Editing a minibinder against a C_GCAxxG_C_C family protein

The surface covered by this binder, on a C_GCAxxG_C_C family protein from Eubacteriales, combined a helix and the glycine-containing loop after it with a second glycine-rich loop and nearby helices bearing cysteines. It offered exposed backbone, small hydrophobic patches and several basic side chains. All structures and binding effects here were predicted, and none was measured.

The target sequence: MSAIKAKNNYIGVNGSRMNCAQAVLSAFKEKYNIQDDLVERFRNYGGGRAPDGLCGAYYAVKYILSNYDKERVAELEKYFLENAGALQCSNIRGLKKLSCVGCVEKSSEFLEKHG

The starting minibinder, 75 residues long: GSSSEDEEEMKKLLEKLKEKFPKAYEDLMKAKSPEEFFKILRKWYKKEQKTEKKEEFEKIYTEMIDVMAAMMGQG

Here is the predicted structure of the unmutated complex.
Amino acid sequence: MSAIKAKNNYIGVNGSRMNCAQAVLSAFKEKYNIQDDLVERFRNYGGGRAPDGLCGAYYAVKYILSNYDKERVAELEKYFLENAGALQCSNIRGLKKLSCVGCVEKSSEFLEKHG
Amino acid sequence: GSSSEDEEEMKKLLEKLKEKFPKAYEDLMKAKSPEEFFKILRKWYKKEQKTEKKEEFEKIYTEMIDVMAAMMGQG
């Protein structure tokens, strides 16, 4: 259950916490043959530091889908906007419609079901 | 969110924890650093996952993680 693993990575149940981007990417390592060095590089994408100020969890799923099912990116965007109200980290935090844990959960659930 | 809003939210979460999980609250108040606070919080999370109160504790835990991340600028 990769979405549960992503949540657990972010909340630190089994050790040191990962940021939201790493938490998602690491949870899907096996399914998409993602190397540890890429997960390490995603340390740079937490806290609104992903390209365009995007939510790191959203960005991680978008990154994966762009390589495997590019047409799903539009569906991901619509689904994420319905839940979070925005795509950028600062806007999501300002709206308070969805928590950061929620962003990790919702983006990972989409990828698990549709990826 | 400002740091003042984050501090107020943490205060509300700690009051809820004191009311509903007083032993966890007592342990957390002994923490001398944010790192120690997180380790104690995680210990109690794992403990409460084995009880009938697991959902109630998990809600407080995840909200605290989000507030702590916001206060440190980590998201």
């Amino acid at each position: 259950m990769s979405a549960i693993k992503a949540k657990n990575n972010y909340i630190g149940v089994n050790g040191s916490r990962m940021n939201c981007a790493q938490a998602v990417l690491s949870a899907f390592k096996e399914k998409y043959n993602i190397q540890d060095d890429l997960v390490e590089r995603f340390r740079n994408y937490g806290g609104g530091r992903a390209p365009d100020g995007l939510c790191g969890a959203y960005y991680a799923v978008k990154y994966i889908l762009s390589n495997y099912d590019k047409e799903r990116v539009a569906e991901l965007e619509k689904y994420f906007l319905e839940n979070a109200g925005a795509l950028q980290c600062s806007n999501i935090r300002g709206l308070k419609k969805l928590s950061c844990v929620g962003c990790v959960e919702k983006s990972s659930e989409f990828l698990e079901k549709h990826g | 969110g400002s740091s003042s809003e984050d501090e107020e939210e943490m205060k509300k979460l700690l009051e809820k924890l004191k009311e509903k999980f007083p032993k966890a609250y007592e342990d957390l108040m002994k923490a001398k650093s944010p790192e120690e606070f997180f380790k104690i919080l995680r210990k109690w999370y794992k403990k409460e996952q084995k009880t009938e109160k697991k959902e109630e504790f998990e809600k407080i835990y995840t909200e605290m993680i989000d507030v702590m991340a916001a206060m440190m600028g980590q998201g």

From the binder's third helix, Phe38, Arg42, Tyr45 and Lys46 met the target loop running from Gly12 to Arg17. From its fourth, Glu58, Tyr61, Ile65 and Asp66 reached target Lys7, Ile11, Arg17, Cys100 and Val101. Binder Glu5 paired with target Lys96, and Gln74 in the binder's tail hydrogen-bonded to target Arg17.

The first design carried G75A at the tip of that tail, where glycine only grazed target Tyr10, Cys20, Gly47 and Arg93. It was predicted to outperform the start. Ala75 made a backbone-to-backbone hydrogen bond with target Cys20, and binder Asp6 gained a salt bridge to target Arg93. Alanine is less flexible than glycine and may have helped the tail settle. This became the working design.

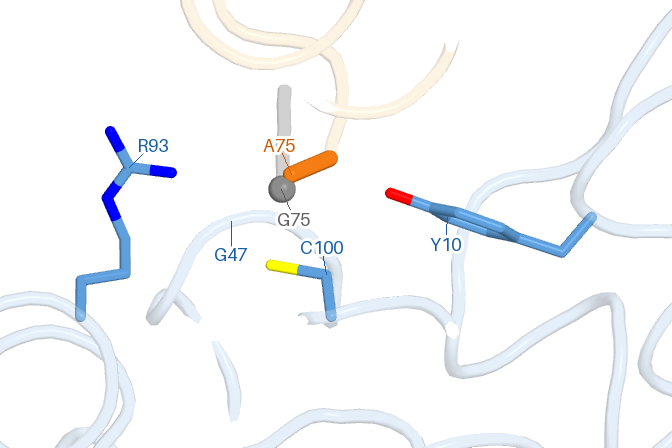
G75A near target Tyr10, Gly47, Arg93 and Cys100, with the old side chain gray, the new one orange and target residues blue. The close-ups each come from a single predicted structure, whose polar contacts are dashed; some don't hold up in repeat predictions, and the text doesn't count them.

F38Y added a hydroxyl to the third-helix ring that rested against target Gly12. Set against the working design, predicted binding was equivalent. Tyr38 hydrogen-bonded to the Gly12 backbone, but binder Arg42 lost its bond to target Gly15, so the changes may have cancelled. The edit was not kept.

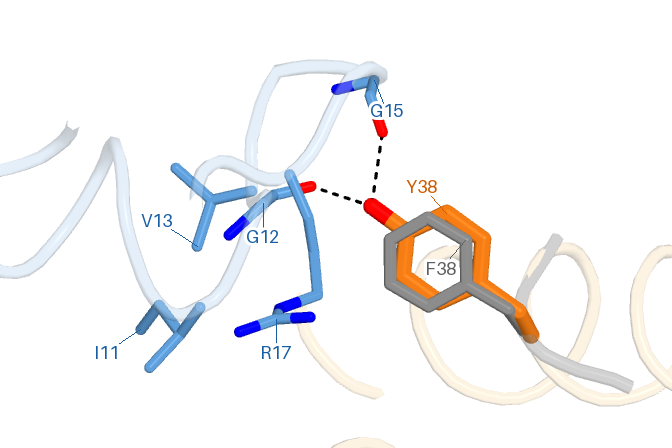
F38Y beside target Gly12, Val13, Gly15 and Arg17.

A75W replaced the terminal alanine, whose backbone bonded to target Cys20. With this edit, affinity was expected to drop sharply. No reliable bound arrangement emerged, so there were no contacts to interpret, though the indole may have been too bulky for the site. Alanine stayed.

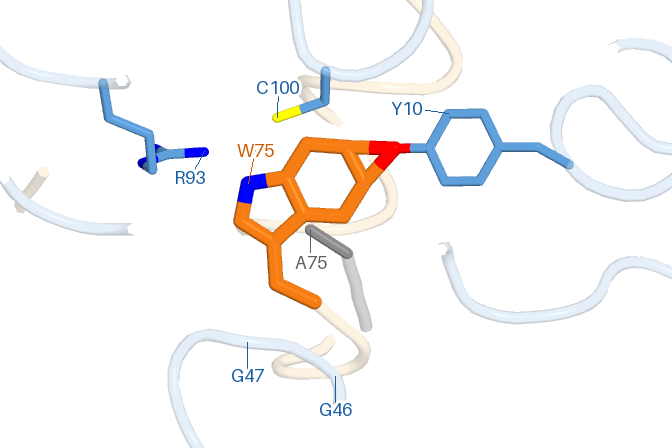
A75W with target Tyr10, Gly47, Arg93 and Cys100.

D66V changed a fourth-helix aspartate that hydrogen-bonded to target Tyr10 and the Val101 backbone while lying against Cys100 and Val101. Modelled binding moved far downward, and the binder could not be placed with confidence. Valine's side chain cannot accept hydrogen bonds, so a polar anchor was probably lost. Asp66 was retained.

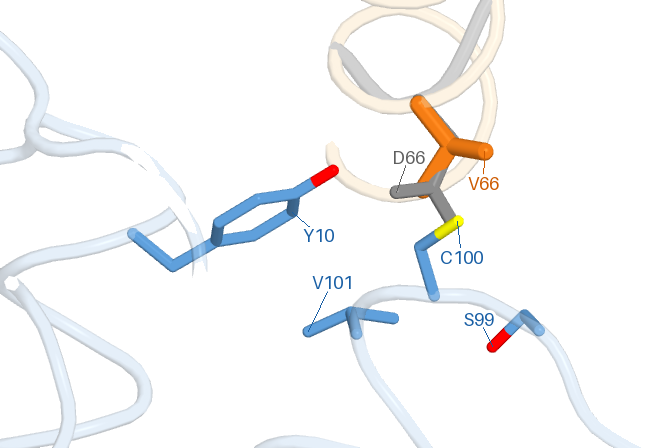
D66V laid onto the earlier design's pose, near target Tyr10, Cys100 and Val101.

R42L replaced a third-helix arginine that touched target Val13 and bonded to the Gly15 backbone. Here the edit raised predicted binding. Leu42 kept the Val13 contact, binder Phe38 gained contact with target Gly15 and Arg17, and the terminal backbone bond shifted from target Cys20 to Gly47. A compact hydrophobic side chain plausibly suited the valine and left the neighbouring ring more room. R42L joined the working design.

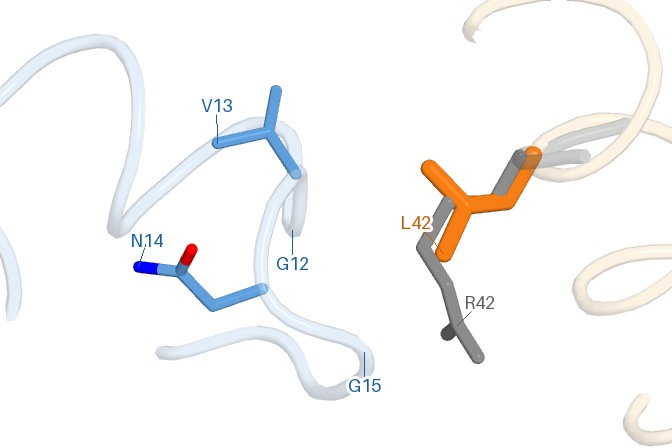
R42L alongside target Gly12, Val13, Asn14 and Gly15.

F38M exchanged the ring now covering target Gly12, Gly15 and Arg17 for a flexible chain. A binder carrying it was predicted to lose affinity. Met38 found no lasting contact, and binder Ile65 came off target Arg17. The loop seemed to prefer a broad, flat partner, and the edit was dropped.

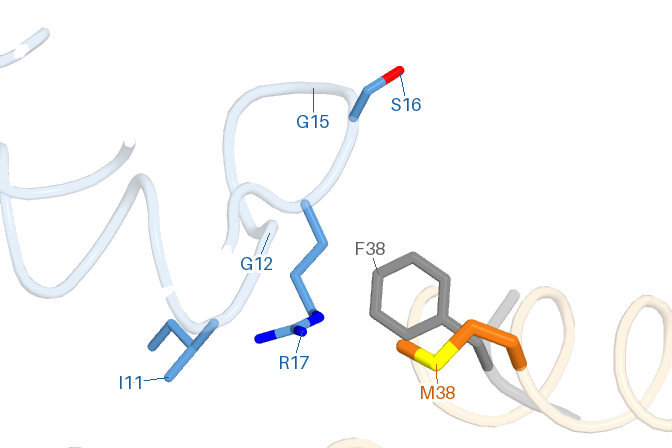
F38M next to target Gly12, Gly15, Ser16 and Arg17.

L42Q and Y45K together changed two third-helix residues that leaned on target Val13. The working design was predicted to remain by far the better binder. Gln42 bonded to the backbone of target Gly12 and Gly15, while Lys45 hardly reached Val13. Uncovering the valine probably cost more than the new bonds returned, although the edits could not be judged separately. Neither was kept.

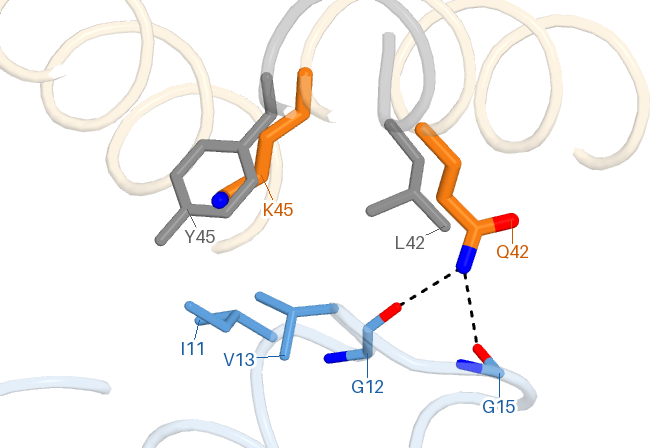
L42Q and Y45K with target Ile11, Gly12, Val13 and Gly15.

Q74D altered a tail glutamine that by now only brushed target Arg17 and Asn19. The computed comparison with the working design came out about even. Asp74 hydrogen-bonded to Asn19 and formed salt bridges with target Arg43 and Arg49. Exposed charge pairs often barely repay the cost of shedding water, which may have applied here. Gln74 stayed.

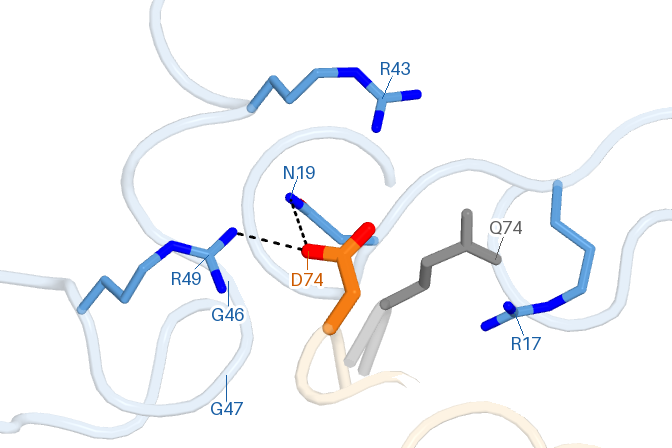
Q74D among target Arg17, Asn19, Arg43 and Arg49.

F38Y and A75N came as a pair, with Phe38 lying on target Gly12, Gly15 and Arg17, and Ala75 bonded to the target's Gly47 backbone. With both edits, affinity was expected to increase greatly. Tyr38 kept the ring contacts and hydrogen-bonded to the backbone of target Gly12 and Ser16. Asn75 held the Gly47 bond and added contact with target Cys100, while binder Thr62 reached target Val101. F38Y had been neutral earlier, so the gain could have come from Asn75, from tyrosine now having Leu42 beside it, or from both. The pair entered the working design.

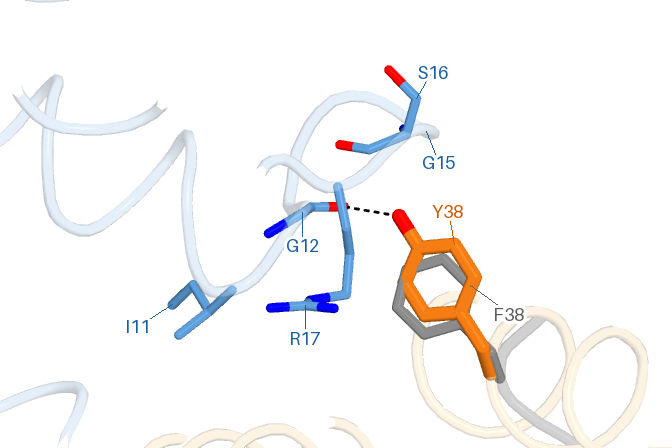
F38Y against target Gly12, Gly15, Ser16 and Arg17.

G73D and N75G changed the tail, where Gly73 skimmed target Arg49 and Asn75 engaged target Gly47 and Cys100. The working design was predicted to bind far better than this variant. Asp73 paired with Arg49 and bonded to Gly47, but Gly75 had no stable contact, and several fourth-helix contacts disappeared. A loosened tip may have outweighed the new salt bridge, though either edit could have contributed. Both were discarded.

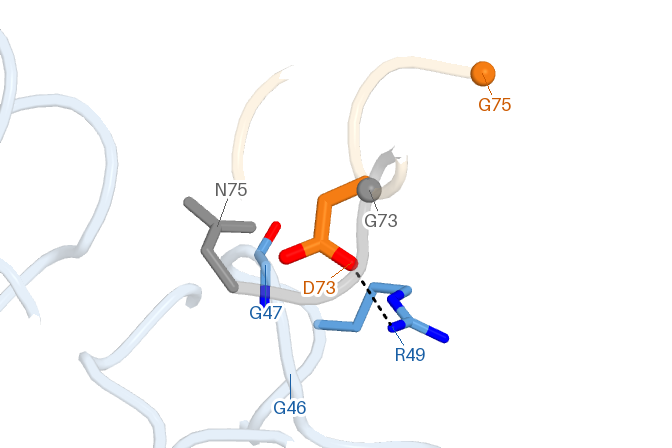
G73D and N75G near target Gly46, Gly47 and Arg49, with the old binder laid onto the new pose.

Q74D was then combined with N75G, changing the glutamine lightly touching target Arg17 and Asn19 and the asparagine on Gly47 and Cys100. Relative to the working design, computed binding was much worse. Asp74 met target Gly46 and Gly47, while Gly75 again lacked a steady partner. Since Q74D had been neutral before, glycine was the likelier cause. The pair was not kept.

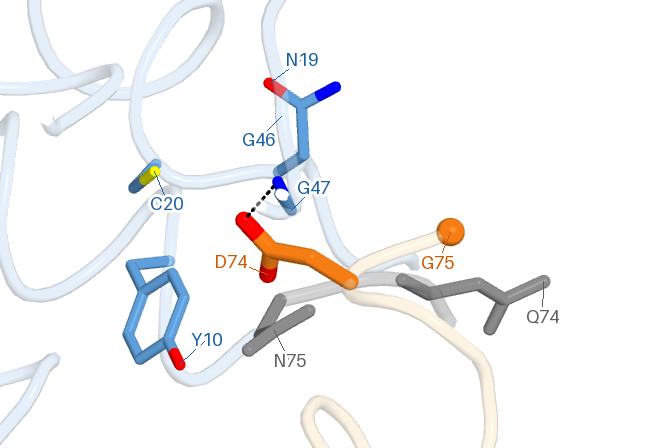
Q74D and N75G near target Asn19, Cys20, Gly46 and Gly47, with the old binder laid onto the new pose.

D6L and Y45F changed the first-helix aspartate paired with target Arg93 and the tyrosine on target Val13. Affinity was expected to stay about where it was. Leu6 made no persistent contact, while Phe45 still covered Val13. Unless opposing effects cancelled, neither the salt bridge nor the hydroxyl contributed much. The working design was unchanged.

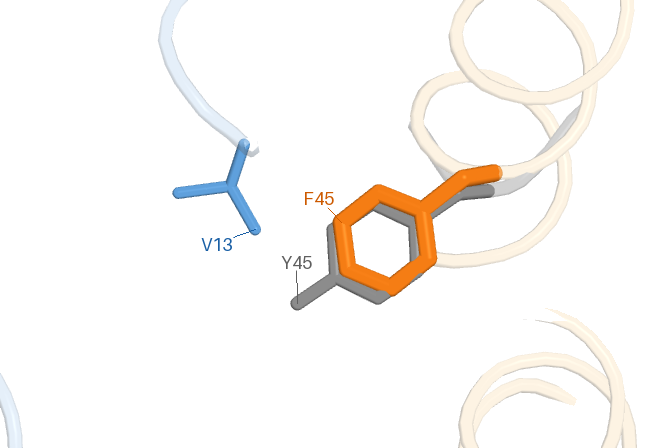
Y45F beside target Val13.

Y38D and N75G replaced the tyrosine spread across the target's Gly12 to Arg17 loop and the asparagine on target Gly47 and Cys100. Predicted binding moved steeply downward. Asp38 made only a salt bridge to Arg17, and Gly75 scarcely touched the target. Both sites probably lost their grip, in unknown proportions, and neither edit was retained.

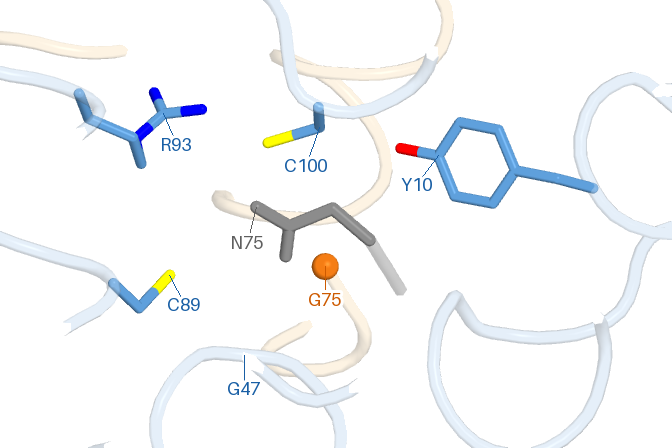
N75G with target Tyr10, Gly47, Arg93 and Cys100.

Q74D was tried alone on the current working design, where Gln74 still made only glancing contact with target Arg17 and Asn19. Here it kept predicted binding steady. Asp74 formed a salt bridge with Arg17, again without evident benefit, and was not adopted. This strengthened the case that N75G drove the loss when the two were combined.

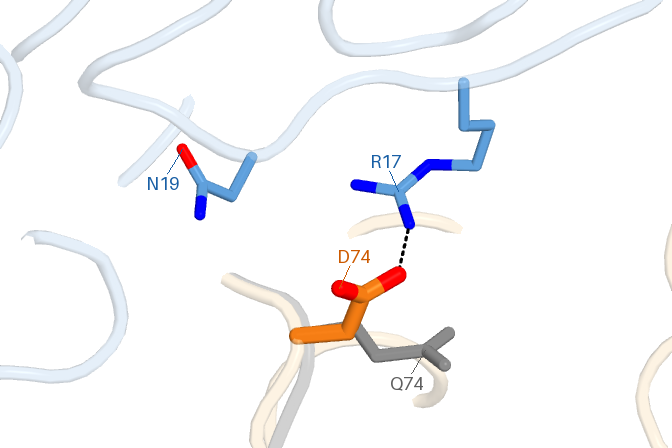
Q74D near target Arg17 and Asn19.

L42K put a charge in place of the leucine resting on target Val13. With lysine there, the binder's affinity was predicted to fall. Lys42 bonded to the backbone of target Gly12 and Gly15, while binder Tyr38 lost its packing against both and its bond to target Ser16. Like arginine and glutamine before it, lysine appeared to compete with the ring for the loop. Leu42 stayed.

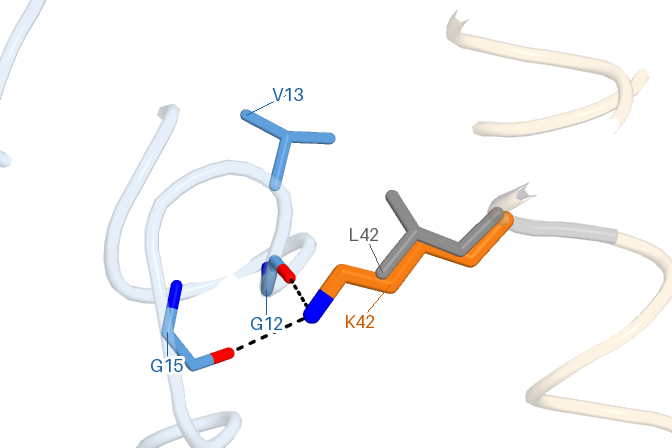
L42K alongside target Gly12, Val13 and Gly15.

D6E and N75L changed the aspartate paired with target Arg93 and the asparagine on target Gly47 and Cys100. The working design was predicted to remain the better binder. Glu6 preserved the salt bridge, and Leu75 lay against Arg93 and Cys100, its backbone bond moving to target Cys20. Leucine may have seated the tail less well, but the contacts gave no clear explanation. Both edits were dropped.

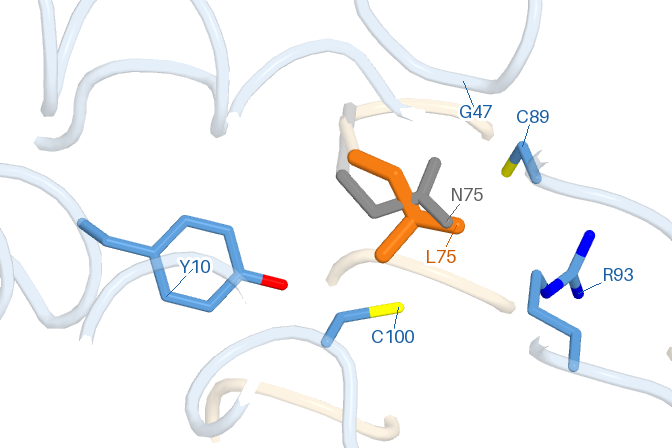
N75L among target Tyr10, Gly47, Arg93 and Cys100.

Y38W enlarged the ring that covered the target loop and bonded to its backbone at Gly12 and Ser16. Compared with the working design, modelled binding was worse. Trp38 touched the same residues but made neither hydrogen bond, suggesting that the tyrosine hydroxyl mattered in this setting. Tyr38 was retained.

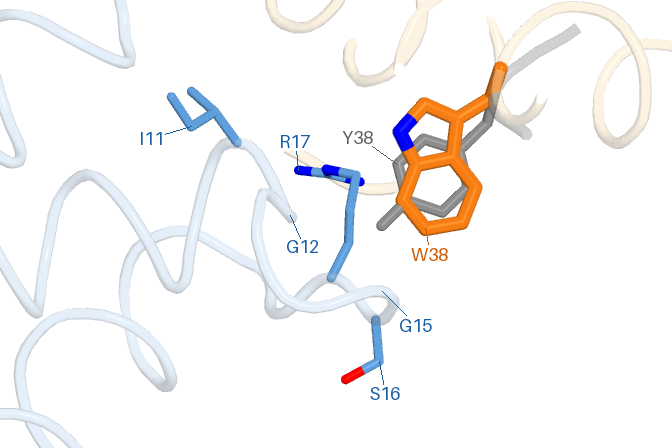
Y38W against target Gly12, Gly15, Ser16 and Arg17.

L42I and T62N changed the leucine on target Val13 and the fourth-helix threonine on target Val101. With these edits, affinity was expected to decrease greatly. No dependable binding geometry emerged, leaving it open whether isoleucine's branching, asparagine's polarity or both were responsible. Neither was kept.

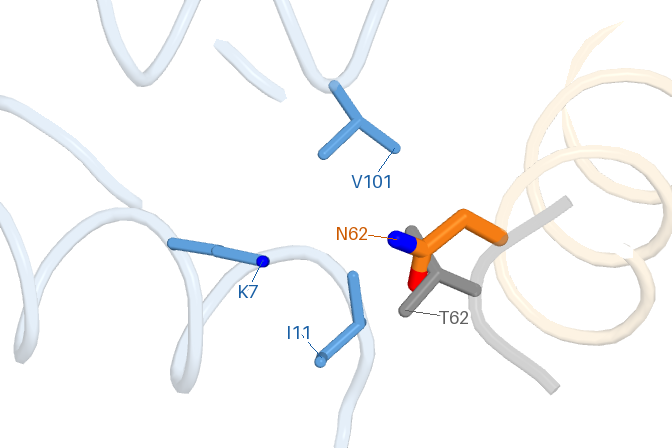
T62N near target Lys7, Ile11 and Val101.

The best design overall carried F38Y, R42L and G75N, the last reached by way of alanine, and was predicted to bind far better than the start.

Its sequence: GSSSEDEEEMKKLLEKLKEKFPKAYEDLMKAKSPEEFYKILLKWYKKEQKTEKKEEFEKIYTEMIDVMAAMMGQN

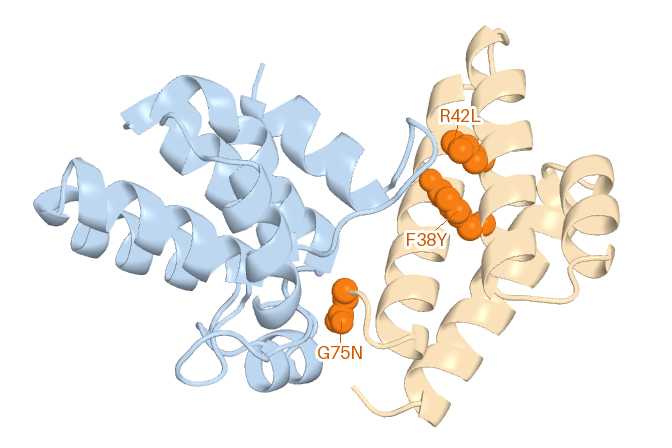
The whole final complex, with the target pale blue, the binder pale orange and side chains that differ from the start as orange spheres.

Taken together, the predictions favored an aromatic ring at binder position 38 across the target's Gly12 to Arg17 loop, with tyrosine adding backbone hydrogen bonds in the best design. They favored leucine at 42 and either tyrosine or phenylalanine at 45 to cover target Val13. Binder Asp66 appeared to be a polar anchor at target Tyr10, Cys100 and Val101, accompanied by Glu58, Tyr61, Thr62 and Ile65, none of which was edited alone. At position 75, the preference was for a modest side chain, asparagine in the best design, with its backbone bonded to the target.

The predictions argued against long polar side chains at binder position 42, methionine or tryptophan at 38, valine at 66, and glycine or bulky residues at 75. Although the target surface was rich in arginine, adding salt bridges to it brought no computed gain. Close packing combined with hydrogen bonds to the target's backbone fared best.